The target was the archaeal UPF0147 protein MJ1419: MVFGSAASEKTPEEILKGVALMLDEIINDTTVPRNIRAAAEKAKEAVLKEGEEPIVRSATAIHILDEISNDPNMPLHTRTQIWSIVSELERVK

The starting nanobody, numbered sequentially along its chain, was: QVQLVESGGGLVQAGGSLRLSCAASGFLSDNALDAWFRRAPGKEREFVAAIDVSTGETYYTDSVKGRFTISRDHAKNTVSLQMNSLRPEDTAVYYCARREYVYTSSGSGWKTYWGQGTRVTVSA

Modelled complex:
Amino acid sequence: MVFGSAASEKTPEEILKGVALMLDEIINDTTVPRNIRAAAEKAKEAVLKEGEEPIVRSATAIHILDEISNDPNMPLHTRTQIWSIVSELERVK
Amino acid sequence: QVQLVESGGGLVQAGGSLRLSCAASGFLSDNALDAWFRRAPGKEREFVAAIDVSTGETYYTDSVKGRFTISRDHAKNTVSLQMNSLRPEDTAVYYCARREYVYTSSGSGWKTYWGQGTRVTVSA
Repeated sequence: MVFGSAASEKTPEEILKGVALMLDEIINDTTVPRNIRAAAEKAKEAVLKEGEEPIVRSATAIHILDEISNDPNMPLHTRTQIWSIVSELERVK
Repeated sequence: QVQLVESGGGLVQAGGSLRLSCAASGFLSDNALDAWFRRAPGKEREFVAAIDVSTGETYYTDSVKGRFTISRDHAKNTVSLQMNSLRPEDTAVYYCARREYVYTSSGSGWKTYWGQGTRVTVSA
């Protein structure tokens, strides 16, 4: 049996699961200030919230990450990680 | 309103070089990141490189470190990506992107702008 060409499109749940893993990289990075790691934890909770529509979970997480992106103490590498995460979340319809 | 236009894509042999440019127009903030992302056929869009508009600090994804250089000409509002030692796996559509903080009376926030993309093909 040939496992056919993988579909190139991820489902909303696949996107959100991947985002949770990307957020874990921030949460577990001790070079990132505590308040920023706490915001990433809140975004992960929103992403994984049972009983919410995927688009609502995505929008909530984006809002949290946008708010913390105003922090001038955010390291450049974290700003790029958050941008990648927001870009993934924007794929959720 | 910001618009981004990429140029400089094309076909190149492995080991070769290309320089991509991105011209930004509209009203631009210094509180911003300029970046390049790319999307290879059948793959997800991925981050390549970023430059902080105000500080000039740069950051690269691991697979391009030492080969790619992002730079910005502040006077021309142009961001460039110098791509050296190109490999077939660098084949992708490359997107210029900008994420900046926009101030409004009704709600300030971060905005992301994307270019249309420029195709880079690296042949073996």

All structures and outcomes here were computed from models of the binding interface, not measured.

With R99K and W110Y in the nanobody's CDR3, predicted binding weakened sharply. R99 had formed a salt bridge with target D66 and rested against target W83, while W110 had covered target D66 and S69 and hydrogen-bonded to N70. The mutant could not be placed reliably, suggesting that preserving charge and aromatic character was not enough.

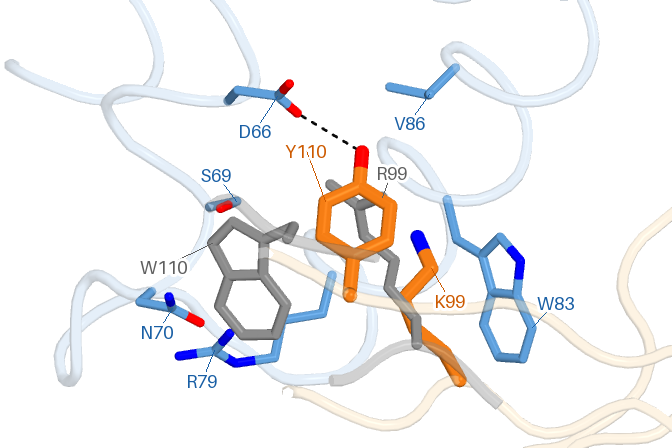
R99K and W110Y near target D66, S69, N70, R79, W83 and V86, with old side chains gray, new ones orange and target residues blue. Dashes in these pictures mark polar contacts in a single prediction; the discussion ignores those that don't recur across predictions.

If I had to sum up the prediction for R98L with Y101S, it'd be "much worse." These CDR3 residues had only grazed target W83 and N70, respectively, yet no convincing complex formed. Such light contacts did not explain the loss.

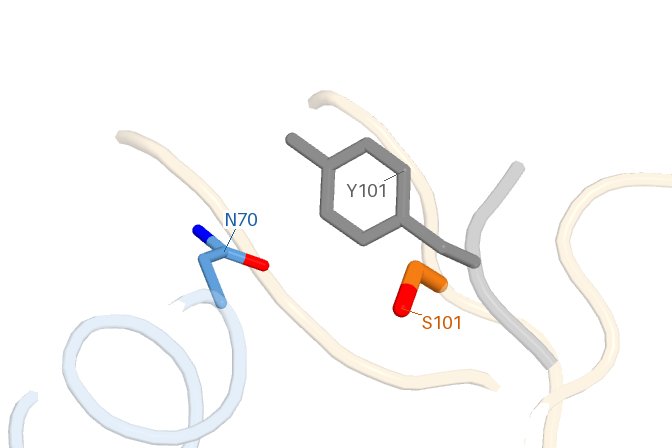
Y101S laid onto the earlier pose, beside target N70.

A32Q raised a flag for a large loss of predicted affinity. The small CDR1 alanine had just brushed target R79, and the mutant had no dependable pose. Glutamine may have needed more room than this spot offered.

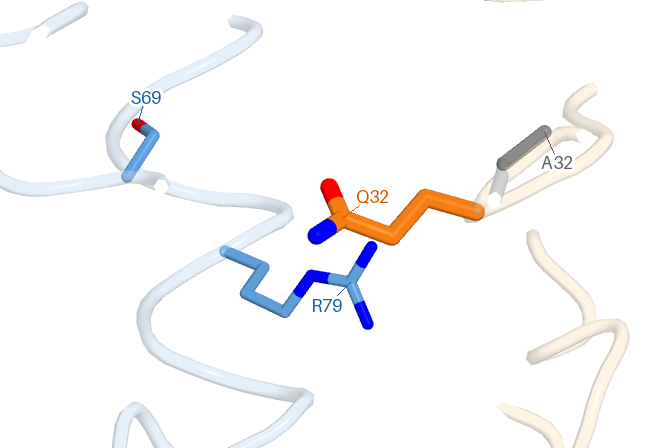
A32Q laid onto the earlier pose, near target S69 and R79.

In the models, the mutant with E57G and R98L seemed to bind far less strongly than the template, the best design so far and still the starting sequence. E57 in CDR2 had leaned on target L76, and R98 had skimmed target W83. Both mutants containing R98L lacked a clear pose, which cast suspicion on it without isolating it.

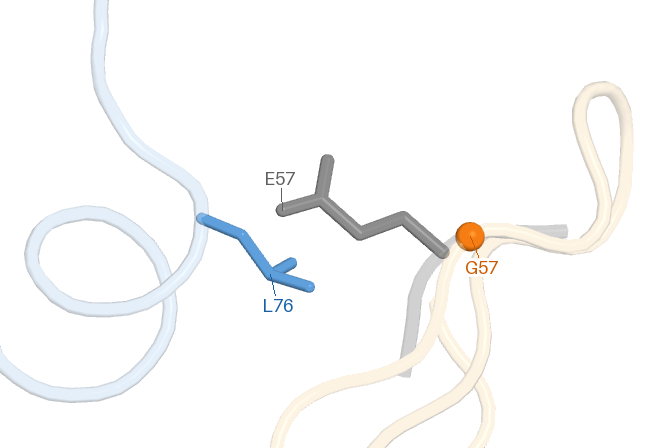
E57G beside target L76.

Predicted binding after E57I and R99M was far worse than the template's. Methionine could not reproduce R99's salt bridge to target D66, and isoleucine put a branched side chain where E57 had met target L76. Either might explain why the placement became uncertain.

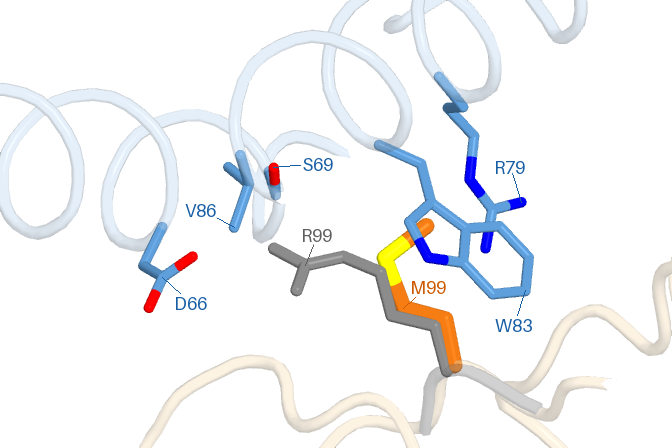
R99M laid onto the earlier pose, near target D66, S69, R79, W83 and V86.

With L33G and Y59F, modelled binding fell steeply, leaving no trustworthy pose. L33 in CDR1 had nestled against target L76, R79 and W83, and Y59 in CDR2 against target L76, H77 and T80. Removing the whole leucine side chain was a bigger chemical change than removing a hydroxyl, though their effects were not separated.

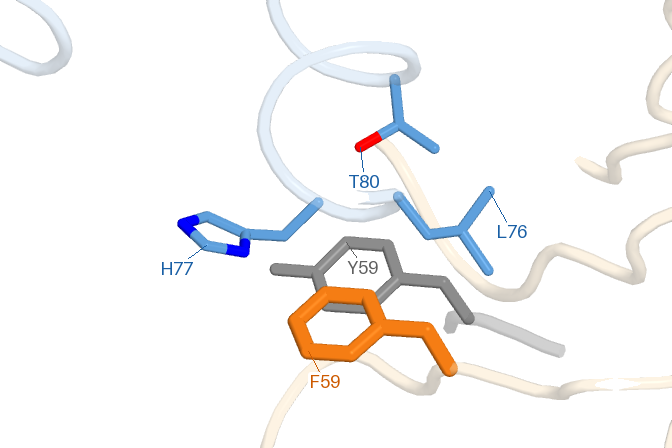
Y59F beside target L76, H77 and T80.

My short verdict on the prediction for N31D with L33W would be "far worse." In CDR1, N31 had lightly touched target R79, which L33 also contacted. The mutant found no reliable fit. Aspartate might suit a nearby arginine, but tryptophan may have been too bulky for the leucine's place.

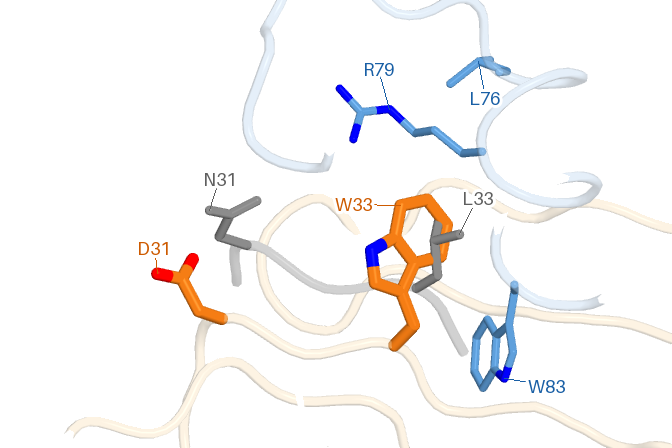
N31D and L33W near target L76, R79 and W83.

The flag on A35L with T112I was a steep drop in computed affinity. Both A35 in CDR1 and T112 in CDR3 had sat against target W83. Larger hydrophobic side chains may have crowded that ring, although there was no credible pose to check.

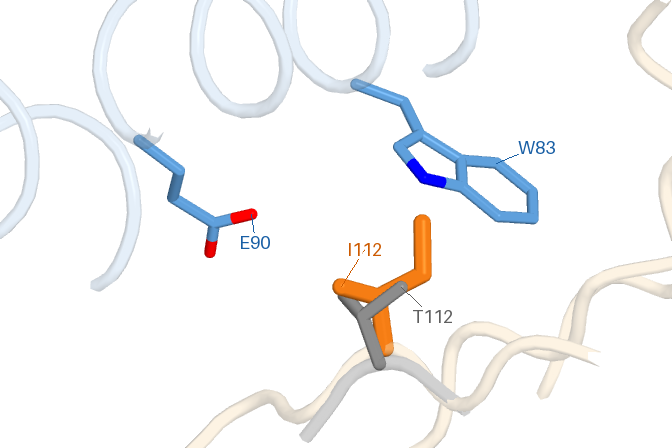
T112I laid onto the earlier pose, near target W83 and E90.

The E100Q mutant appeared, by prediction, to bind more strongly than the template. Neither glutamate nor glutamine at this CDR3 position kept a steady contact with the target, so direct contacts did not explain the gain. Removing a negative charge may have helped a loop that faced the acidic target D66. This mutant became the template.

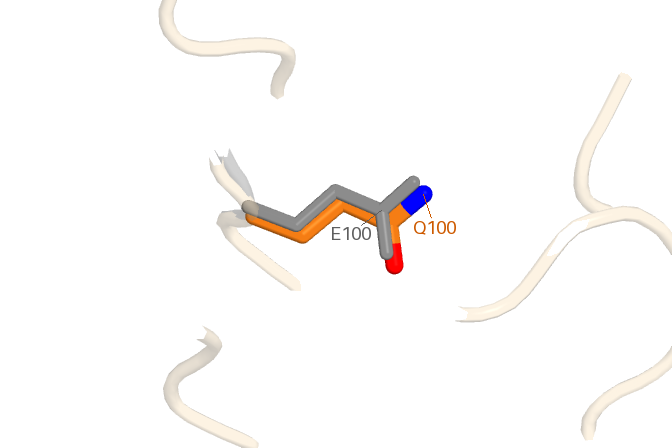
E100Q, with no target residue close enough to draw.

Computed binding after L33W and A97V was far below that of the new template. L33 and the CDR3 residue A97 had both bordered target W83, and enlarging them together left the complex ill-defined. Crowding around the target's tryptophan was again a plausible cause.

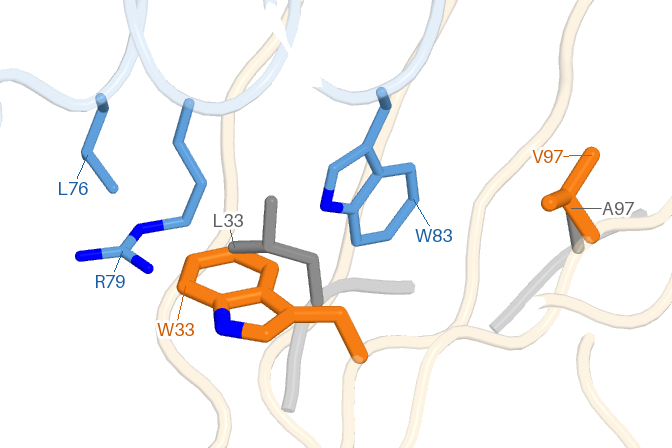
L33W and A97V near target L76, R79 and W83.

With L33Y and W110S, expected binding weakened greatly, and no firm pose emerged. In the template, W110 lay across target D66 and S69, with hydrogen bonds to N70 and the backbone of D66. Serine could hardly cover that surface, while tyrosine added bulk where L33 had met target L76, R79 and W83.

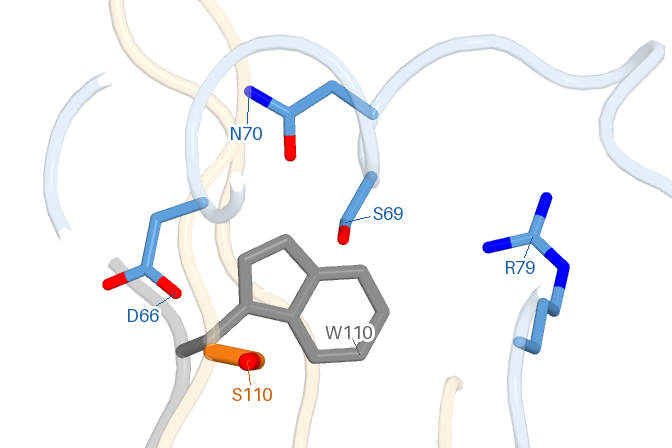
W110S laid onto the earlier pose, near target D66, S69, N70 and R79.

Summed up briefly, the prediction for Y101V was "much worse." Y101 had made only glancing contact with target N70, yet this substitution alone left the binding position in doubt. Perhaps the tyrosine supported the shape of CDR3 in a way valine could not, which would also fit the earlier mutant containing Y101S.

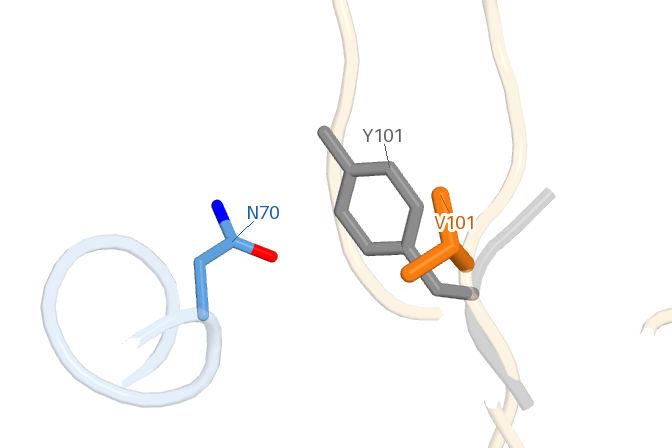
Y101V beside target N70.

V53L with W110G drew a flag for a large predicted affinity loss. V53 in CDR2 had no lasting target contact, whereas glycine removed the ring through which W110 engaged target D66, S69 and N70. The mutant could not be positioned with confidence, and the missing ring seemed the likelier cause.

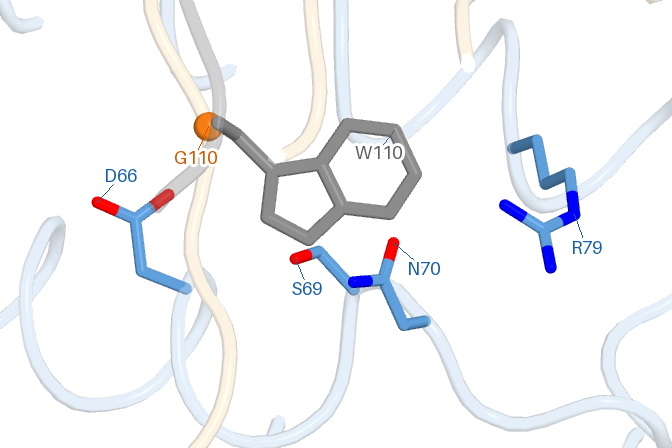
W110G near target D66, S69, N70 and R79.

The mutant with V102R and W110G seemed to bind far less strongly than the template in the models. The pose shifted, and G110 scarcely reached target D66. Binder position 102, previously without a steady contact, gained a backbone hydrogen bond to target N70. Binder Y101 settled against target S69 and R79, and binder T112 hydrogen-bonded to target W83. These additions apparently could not make up for the tryptophan.

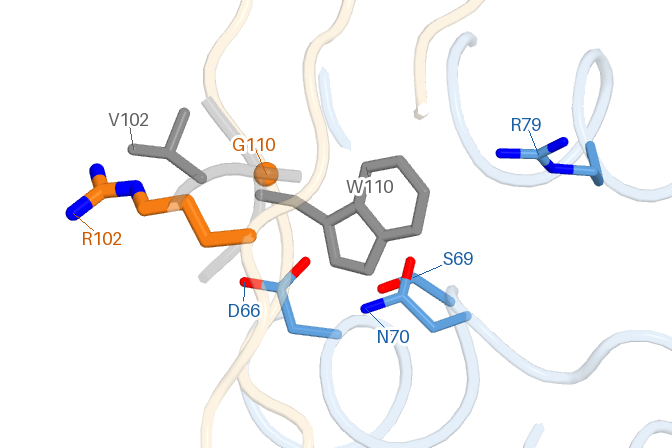
V102R and W110G near target D66, S69, N70 and R79.

Predicted binding after S105Y and T112S, both in CDR3, was better than the template's. Position 105 had no steady target contact before or after. At 112, threonine's packing against target W83 gave way to a hydrogen bond from serine. A smaller polar side chain may have suited that ring better, though neither substitution was tested alone. Both were carried into the template.

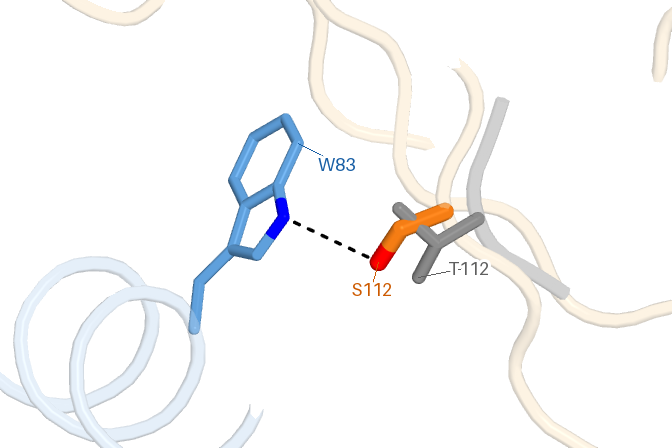
T112S beside target W83.

With Y59F and R98G, predicted binding weakened. F59 kept the tyrosine's contacts with target L76, H77 and T80, and G98 still grazed target W83, but binder L33 lost its contact with target L76. A more flexible CDR3 or the missing hydroxyl may have loosened the fit indirectly. Neither substitution was kept.

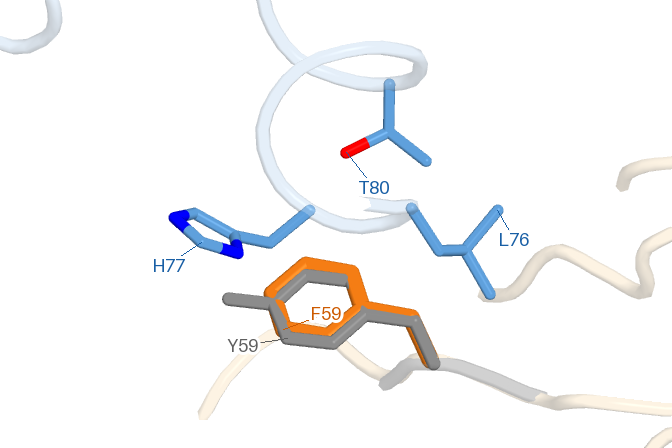
Y59F beside target L76, H77 and T80.

The best design carried E100Q, S105Y and T112S, with a confidently modelled interface and far better predicted binding than the start: QVQLVESGGGLVQAGGSLRLSCAASGFLSDNALDAWFRRAPGKEREFVAAIDVSTGETYYTDSVKGRFTISRDHAKNTVSLQMNSLRPEDTAVYYCARRQYVYTYSGSGWKSYWGQGTRVTVSA

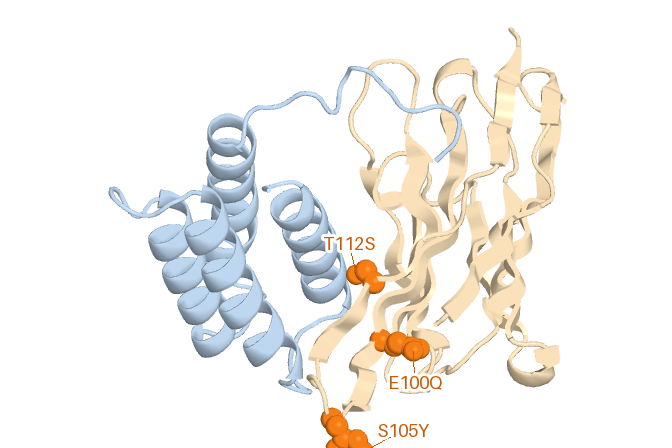
The final complex, with the target pale blue, the binder pale orange and the side chains of E100Q, S105Y and T112S as orange spheres.

The predictions favored a close fit around target W83, supplied by the binder's L33, A35, F37, A97, R99 and S112. That meant a medium-sized hydrophobic residue at 33, small ones at 35 and 97, and a small hydrogen-bonding one at 112. They also favored keeping arginine at 99 to pair with target D66, and tryptophan at 110 to span target D66, S69 and N70. Binder E57 and the aromatic F47 and Y59 covered the target's L76, H77 and T80 patch. Framework E44 formed a salt bridge with target R91 and framework R45 a hydrogen bond with target S87, though these, like F37 and F47, were never varied.

Most substitutions came in pairs, so the firmest preferences were those tested alone: alanine over glutamine at binder position 32, glutamine over glutamate at 100, and tyrosine over valine at 101. More broadly, the models argued against adding bulk around target W83, replacing binder R99 or W110, or assuming that a residue with little target contact was free to change.